Let us begin with the surface the binder covered. The target was the C-terminal domain-containing protein of the Activator of Hsp90 ATPase homologue 1/2-like family, from Actinomycetes. The site ran along a largely nonpolar helical stretch, flanked by strand and loop residues and a tryptophan at the chain's end.

The target sequence: MTTRPPGDPGLTTARSSSTARTDRGYSTSYTVEQSPEEVFAAILDVRAWWTGQVEGRTDEVGAEFSYRHPPQHYSLQRVVELEPGRRVVWRVTDSHLSFISEPGEWTGSEIVFDIVSAAGGTELRFTHVGLVPDVECFDACSMAWVHYVNGSLRSLITTGAGLPDPW

The starting design, an 85-residue minibinder: MKLTKEERKEAKEIIKEFFELTKDIDLPYYLFGGKLAHIYFFVDIDYDKLAEKVRKMIDKVDEYIGDRMKEAYEIFMKLVKIILK

Modelled complex:
Amino acid sequence: MTTRPPGDPGLTTARSSSTARTDRGYSTSYTVEQSPEEVFAAILDVRAWWTGQVEGRTDEVGAEFSYRHPPQHYSLQRVVELEPGRRVVWRVTDSHLSFISEPGEWTGSEIVFDIVSAAGGTELRFTHVGLVPDVECFDACSMAWVHYVNGSLRSLITTGAGLPDPW
Amino acid sequence: MKLTKEERKEAKEIIKEFFELTKDIDLPYYLFGGKLAHIYFFVDIDYDKLAEKVRKMIDKVDEYIGDRMKEAYEIFMKLVKIILK
């Protein structure tokens, strides 16, 4: 009987969190004073912060919503996890990014929001699993996520309004 | 006025460098992160929109960066030269 410690007690944790985030995909995080429930509600209100053209349900497991930012971006997300006040996960089921040689590059990736109680507030942890530095859109897509997640979503959480499309 | 392959490569590297220089500064990062992502997208797909976006960004760079961050300003002006010739 081999005992594999869950999360390897006191060892793999040393370097694993930063390496795991890098190996898994683009990630960012921040803390807000709002409650986990307020953060969760803001994430689900996708049209308010991911300000391209959003069509479909965003607040129900199994639902799909499309995001378009013509001419460069089309993607289709299926909501695969909703844990109120704790976690939201989308699976990208279709995509077309017109500026890269493999336009379906997002397909099969996951977009993950983790919400964690923290000292002085709530920490939002965002990860785009599969968006690693070696994929073609990493630079452009990570720059865009800074605007939408660190800018627009954070503004929605803290002020009640997202940011306008920068163009 | 299309960009050559070499110009597009250089423009993308400059945009990345400008982003790295400005992302940790106490500036409204939503003014640059989103804008930089959009002009990065257009480098390869739509010169007219690229030029339009770069031109609109000049005023924001002058306002928020200007002389206070000479390196970042010079990097952005290199981009302007490549794009707006």

All structures here were computed rather than measured, so every effect on binding is a prediction.

The binder's first helix lay against target Asp139, Met143 and Val146, and its second reached from Phe99 to Pro166 and Trp167. Each candidate was built on the best design so far, the incumbent, and compared with it.

## Candidate 1: F41W and F42K

With F41W and F42K in the second helix, predicted binding was greatly reduced. Binder Phe41 had rested against target Gln72, Phe99 and Ala140, while Phe42 had no consistent partner. The variant could not be placed reliably. A bulkier ring or a new charge could have been responsible.

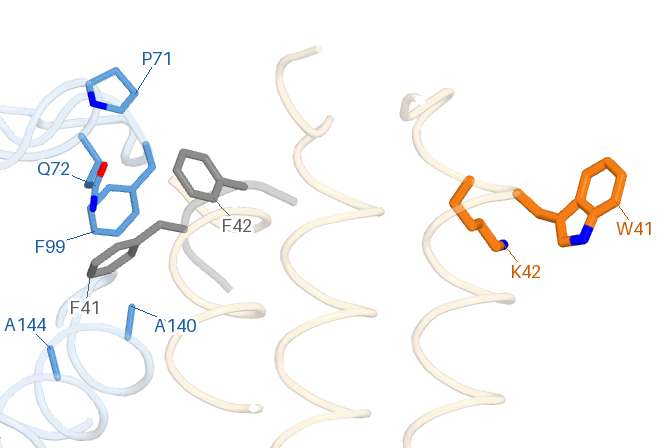
F41W and F42K on the earlier pose near target Gln72, Phe99 and Ala140, with old side chains gray, new ones orange and target residues blue. Here and below, any dashes link polar atoms that lie close in one sampled model; only those that persist from model to model count as bonds in the text.

## Candidate 2: I39L and K53P

The pairing of I39L and K53P was predicted to be severely damaging. Ile39, in the binder's second helix, had grazed target Trp167, and Lys53, in the third, had leaned on it. No dependable pose emerged. Proline may have disrupted its helix, though neither replacement was tried alone.

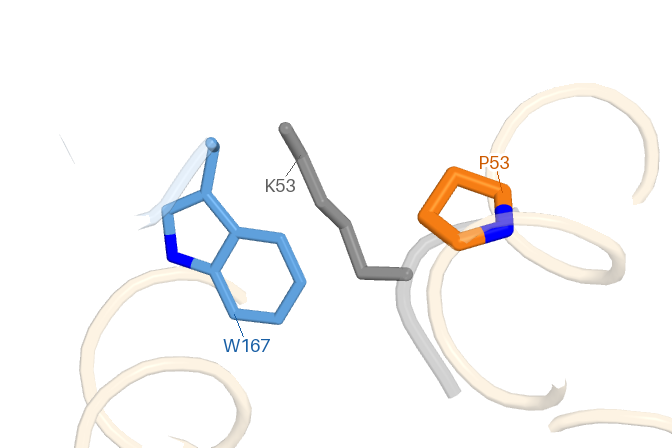
K53P on the earlier pose, beside target Trp167.

## Candidate 3: F19M

F19M, in the first helix, sharply reduced predicted binding. The binder's phenylalanine had covered target Met143 and Val146, and with methionine the complex became uncertain. Both are nonpolar, so the broad, rigid ring probably mattered.

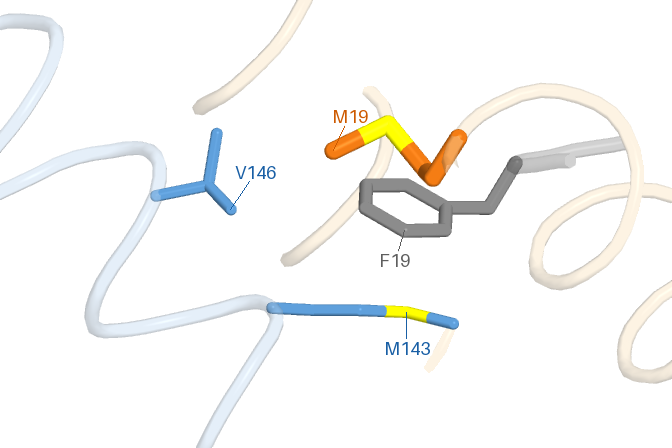
F19M beside target Met143 and Val146.

## Candidate 4: K35L and D44E

Predicted binding was much reduced by K35L and D44E together. Binder Lys35, in the second helix, had touched target Pro166 and hydrogen-bonded to its backbone, while Asp44, in a loop, had no regular contact. Leucine's side chain cannot make that bond, but with two replacements and no trustworthy pose, the cause stayed open.

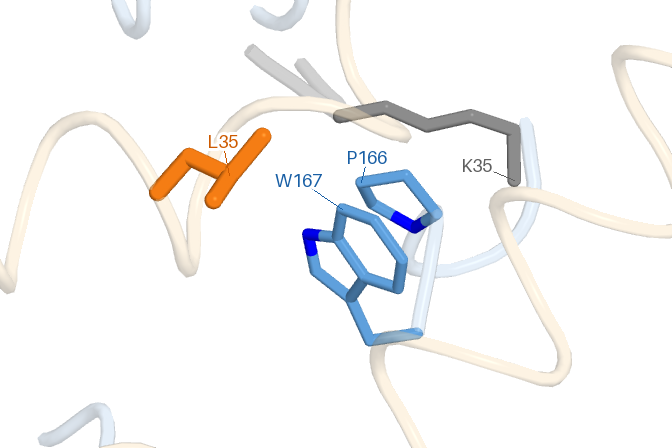
K35L on the earlier pose, near target Pro166 and Trp167.

## Candidate 5: L36W

L36W was predicted to be damaging. The leucine, on the binder's second helix, had only brushed target Met143, and the tryptophan variant found no convincing placement. The larger ring may have fitted poorly there.

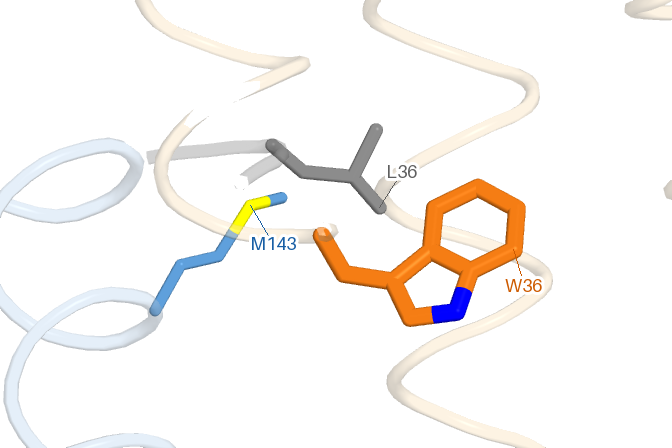
L36W beside target Met143.

## Candidate 6: I15T and L36V

Combining I15T and L36V reduced predicted binding. These binder residues, on the first and second helices, had each lightly touched target Met143, and the new arrangement was unresolved. Smaller side chains may have thinned the nonpolar support around that methionine.

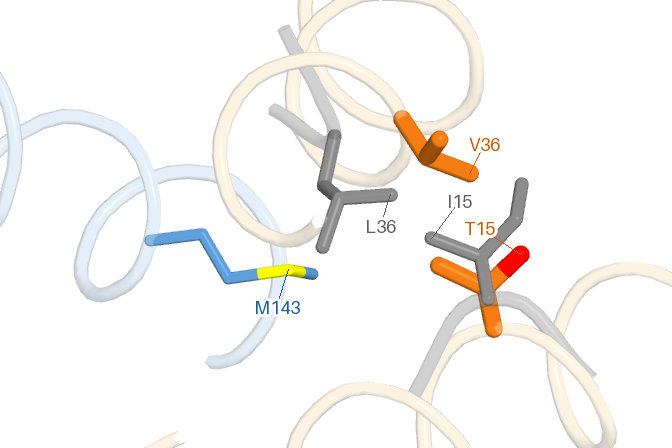
I15T and L36V on the earlier pose, around target Met143.

## Candidate 7: K35Y

K35Y left predicted binding essentially unchanged. The tyrosine merely skimmed target Pro166 and lacked the lysine's hydrogen bond, while binder Tyr40 gained one to target Asp139. Either that compensated, or the original bond contributed little.

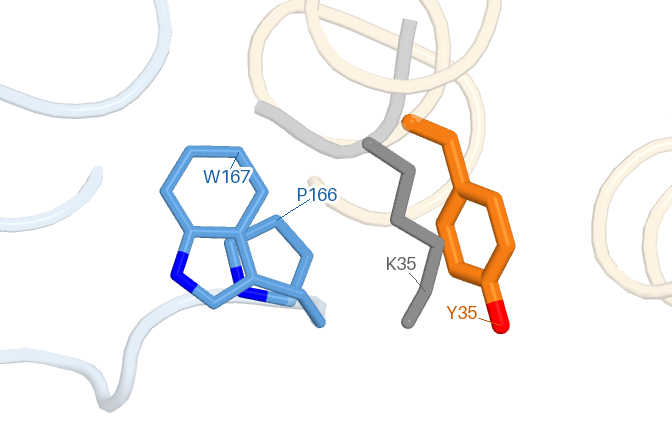
K35Y near target Pro166 and Trp167.

## Candidate 8: L36K

L36K was predicted to be highly damaging. It put a charge where the binder's leucine had bordered target Met143, and no reliable complex formed in the model. Lysine was presumably a poor match for these nonpolar surroundings.

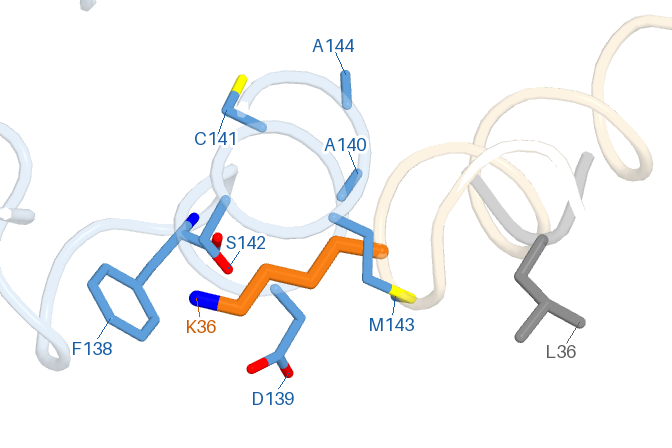
L36K on the earlier pose, near target residues Phe138 to Ala144.

## Candidate 9: H38N and I39K

H38N and I39K, neighbors in the second helix, greatly reduced predicted binding. Binder His38 had lain against target Pro166 and Trp167, hydrogen-bonding to the latter, with Ile39 at the tryptophan's edge. The variant's position was uncertain. Losing the ring or adding a charge could each have hurt.

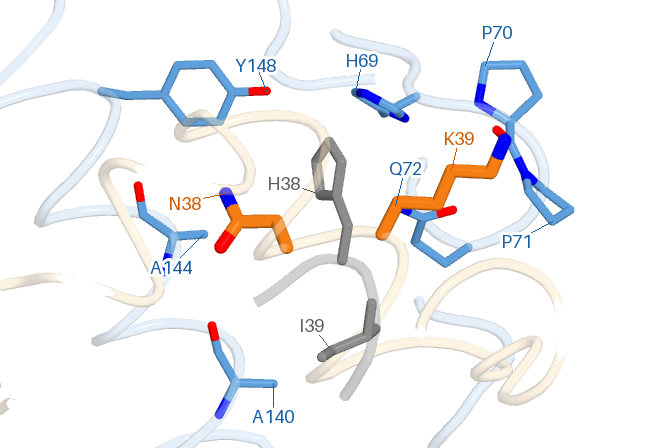
H38N and I39K on the earlier pose, with target His69, Pro71, Gln72 and Tyr148 among the residues drawn.

## Candidate 10: F41G

With F41G, predicted binding was drastically reduced. Glycine left the binder no side chain to span target Gln72, Phe99 and Ala140, and no credible pose remained. The ring probably anchored this end of the interface, although glycine may also have loosened the helix.

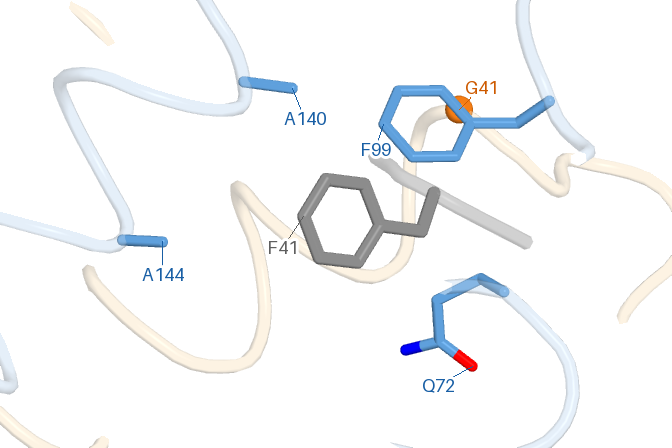
F41G facing target Gln72, Phe99, Ala140 and Ala144.

## Candidate 11: K16R

K16R, in the first helix, improved predicted binding. Like the lysine, the binder's arginine rested against target Asp139 and formed a salt bridge with it, so the contacts alone did not explain the gain. Its broader charged group may have suited the carboxylate better. This candidate became the incumbent.

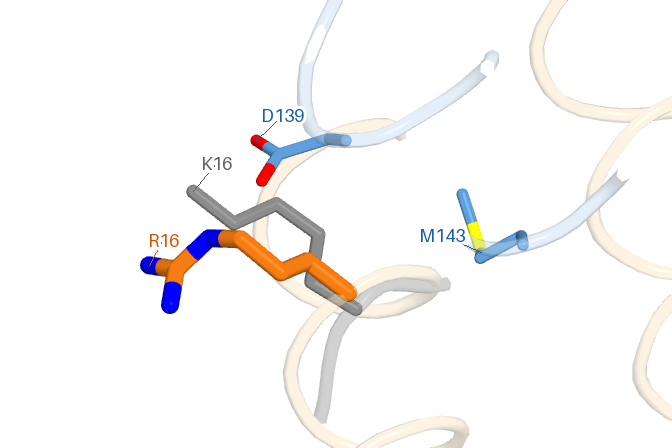
K16R beside target Asp139 and Met143.

## Candidate 12: K53E

K53E was predicted to be very damaging. Unlike the lysine, glutamate kept no lasting hold on target Trp167. The binder shifted, and its Lys35 and Ile39 lost that tryptophan too. A long, positive side chain plausibly suited the electron-rich ring better than a shorter, negative one.

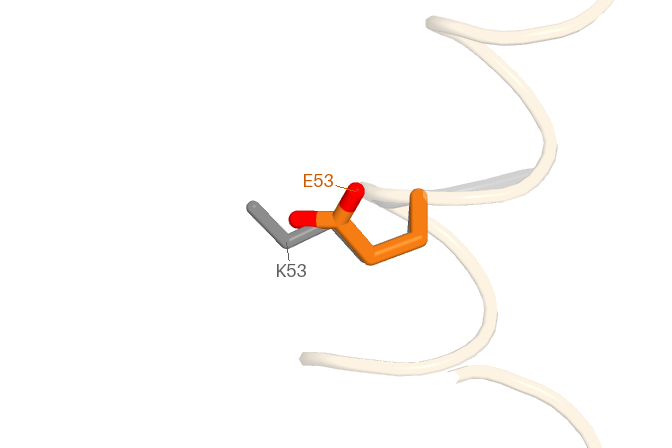
K53E with the old binder laid onto the new pose, and no target residue close enough to draw.

## Candidate 13: F41Y and K60I

Together, F41Y and K60I were predicted to be advantageous. Binder Tyr41 kept the phenylalanine's partners, target Gln72, Phe99 and Ala140. In the third helix, Ile60 met target Trp167, where lysine had made no stable contact, and binder Phe42 gained target Pro71. Extra nonpolar coverage may have helped, but neither replacement could be credited alone. Both joined Arg16 in the new incumbent.

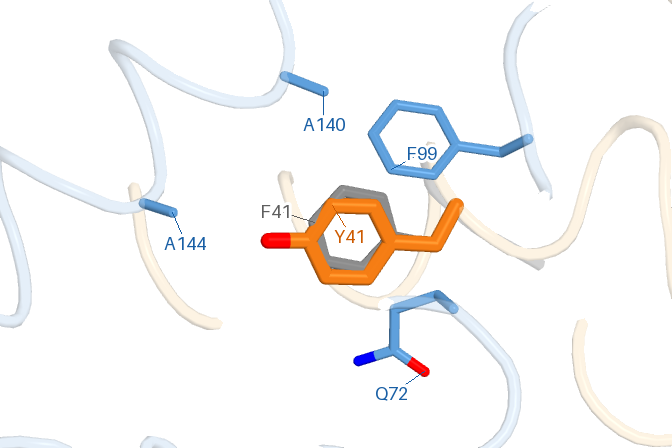
F41Y beside target Gln72, Phe99, Ala140 and Ala144.

## Candidate 14: A37V

A37V, in the second helix, strongly reduced predicted binding. Valine still touched target Met143 and Ala144, as alanine had. However, binder Ile15, Tyr29 and Tyr40 lost their contacts with target Met143, Leu163 and Asp139, respectively. The added bulk probably kept the surfaces from closing snugly.

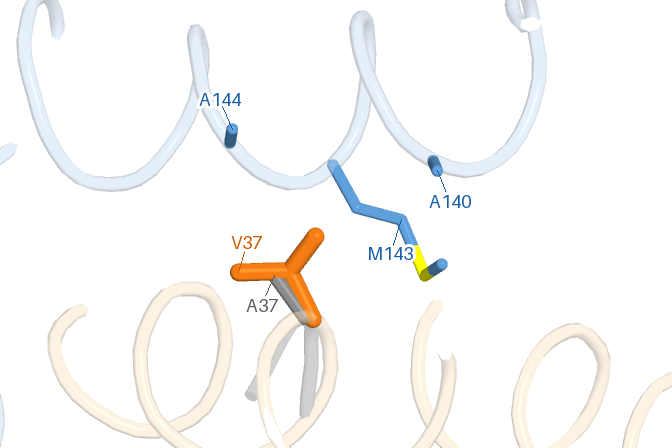
A37V near target Ala140, Met143 and Ala144, with the old binder laid onto the new pose.

## Candidate 15: F19N and Y29I

Predicted binding was heavily reduced with F19N and Y29I. In the incumbent, binder Phe19 covered target Met143 and Val146, and the loop residue Tyr29 lay on target Leu163. Without both rings, the placement was unreliable. The result was consistent with F19M, but left Tyr29's own importance unknown.

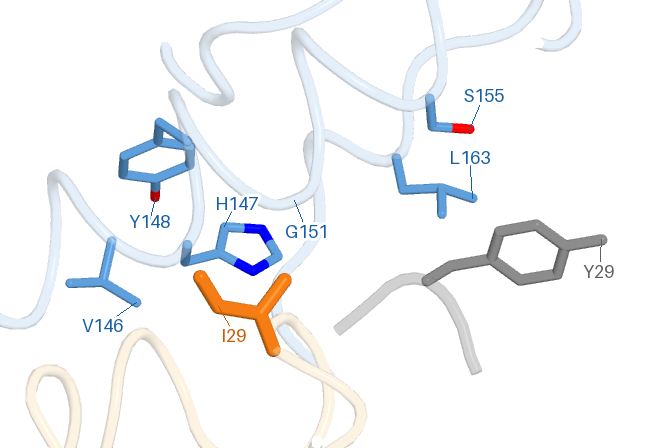
Y29I on the earlier pose, near target Val146, His147, Gly151 and Leu163.

## Candidate 16: L36A

L36A was predicted to be seriously damaging. Binder Leu36 now sat firmly against target Met143, which alanine scarcely reached. Binder Tyr29 also lost target Leu163, and binder Lys35 and Lys56 lost target Trp167. Taken with the other replacements here, this suggested a need for leucine's particular size and nonpolar character.

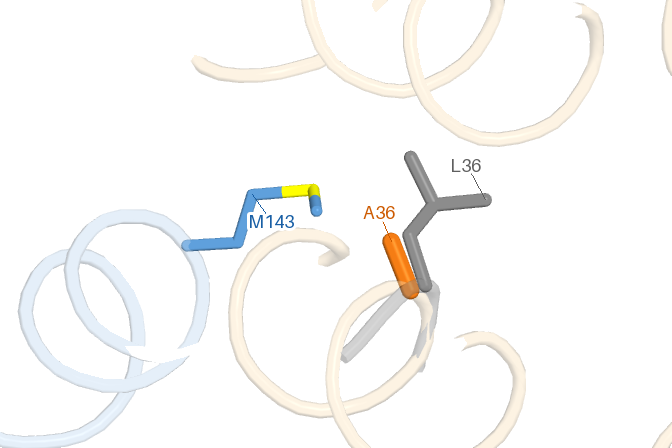
L36A beside target Met143.

## Candidate 17: Y30P

With Y30P, in the loop after the first helix, predicted binding was improved. The binder's tyrosine had only grazed target His147, whereas proline nestled against target Val146, Asn150 and Gly151. Binder Arg16 also gained hydrogen bonds to target Ser142 and the Asp139 backbone. The compact, rigid ring may have shaped the loop to fit the target helix. This replacement was kept.

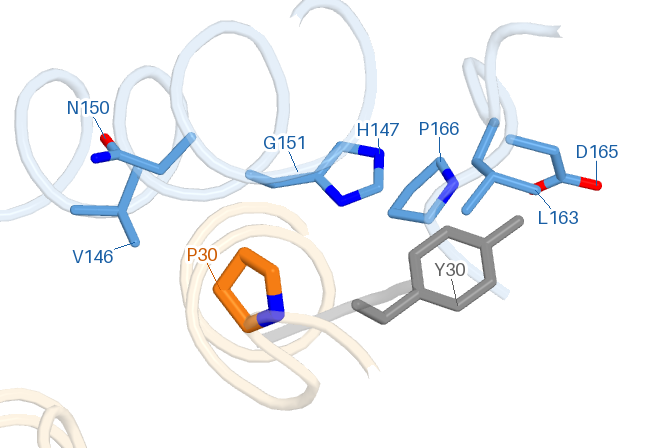
Y30P near target Val146, His147, Asn150 and Gly151.

## What the predictions favored

That candidate was the best overall, carrying K16R, Y30P, F41Y and K60I. Its predicted binding was greatly improved over the start, and its interface was modeled with confidence.

The final sequence: MKLTKEERKEAKEIIREFFELTKDIDLPYPLFGGKLAHIYYFVDIDYDKLAEKVRKMIDIVDEYIGDRMKEAYEIFMKLVKIILK

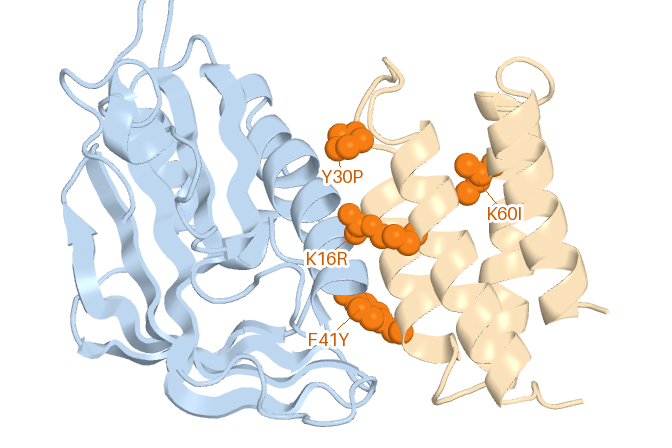
The whole final complex, with the target pale blue, the binder pale orange and side chains that differ from the start as orange spheres.

So what did this target want? The predictions favored a close nonpolar fit around its Met143, with the binder supplying phenylalanine at 19, leucine at 36 and a small alanine at 37, supported by Ile15 and Tyr40. They preferred arginine at binder position 16, facing target Asp139 and Ser142, and proline at 30, against target Val146, Asn150 and Gly151. Position 41 suited phenylalanine or tyrosine, covering target Gln72, Phe99 and Ala140.

Around target Trp167, the favored design gathered the binder's Lys35, Lys53, Lys56, Met57 and Ile60, with His38 on neighboring target Pro166. Tyrosine was tolerated at 35, and Ile60 was tested only alongside Tyr41.

For the binder, the predictions argued against losing the ring at 19 or 41, enlarging 37, placing a negative charge at 53, or making 36 larger, smaller or charged.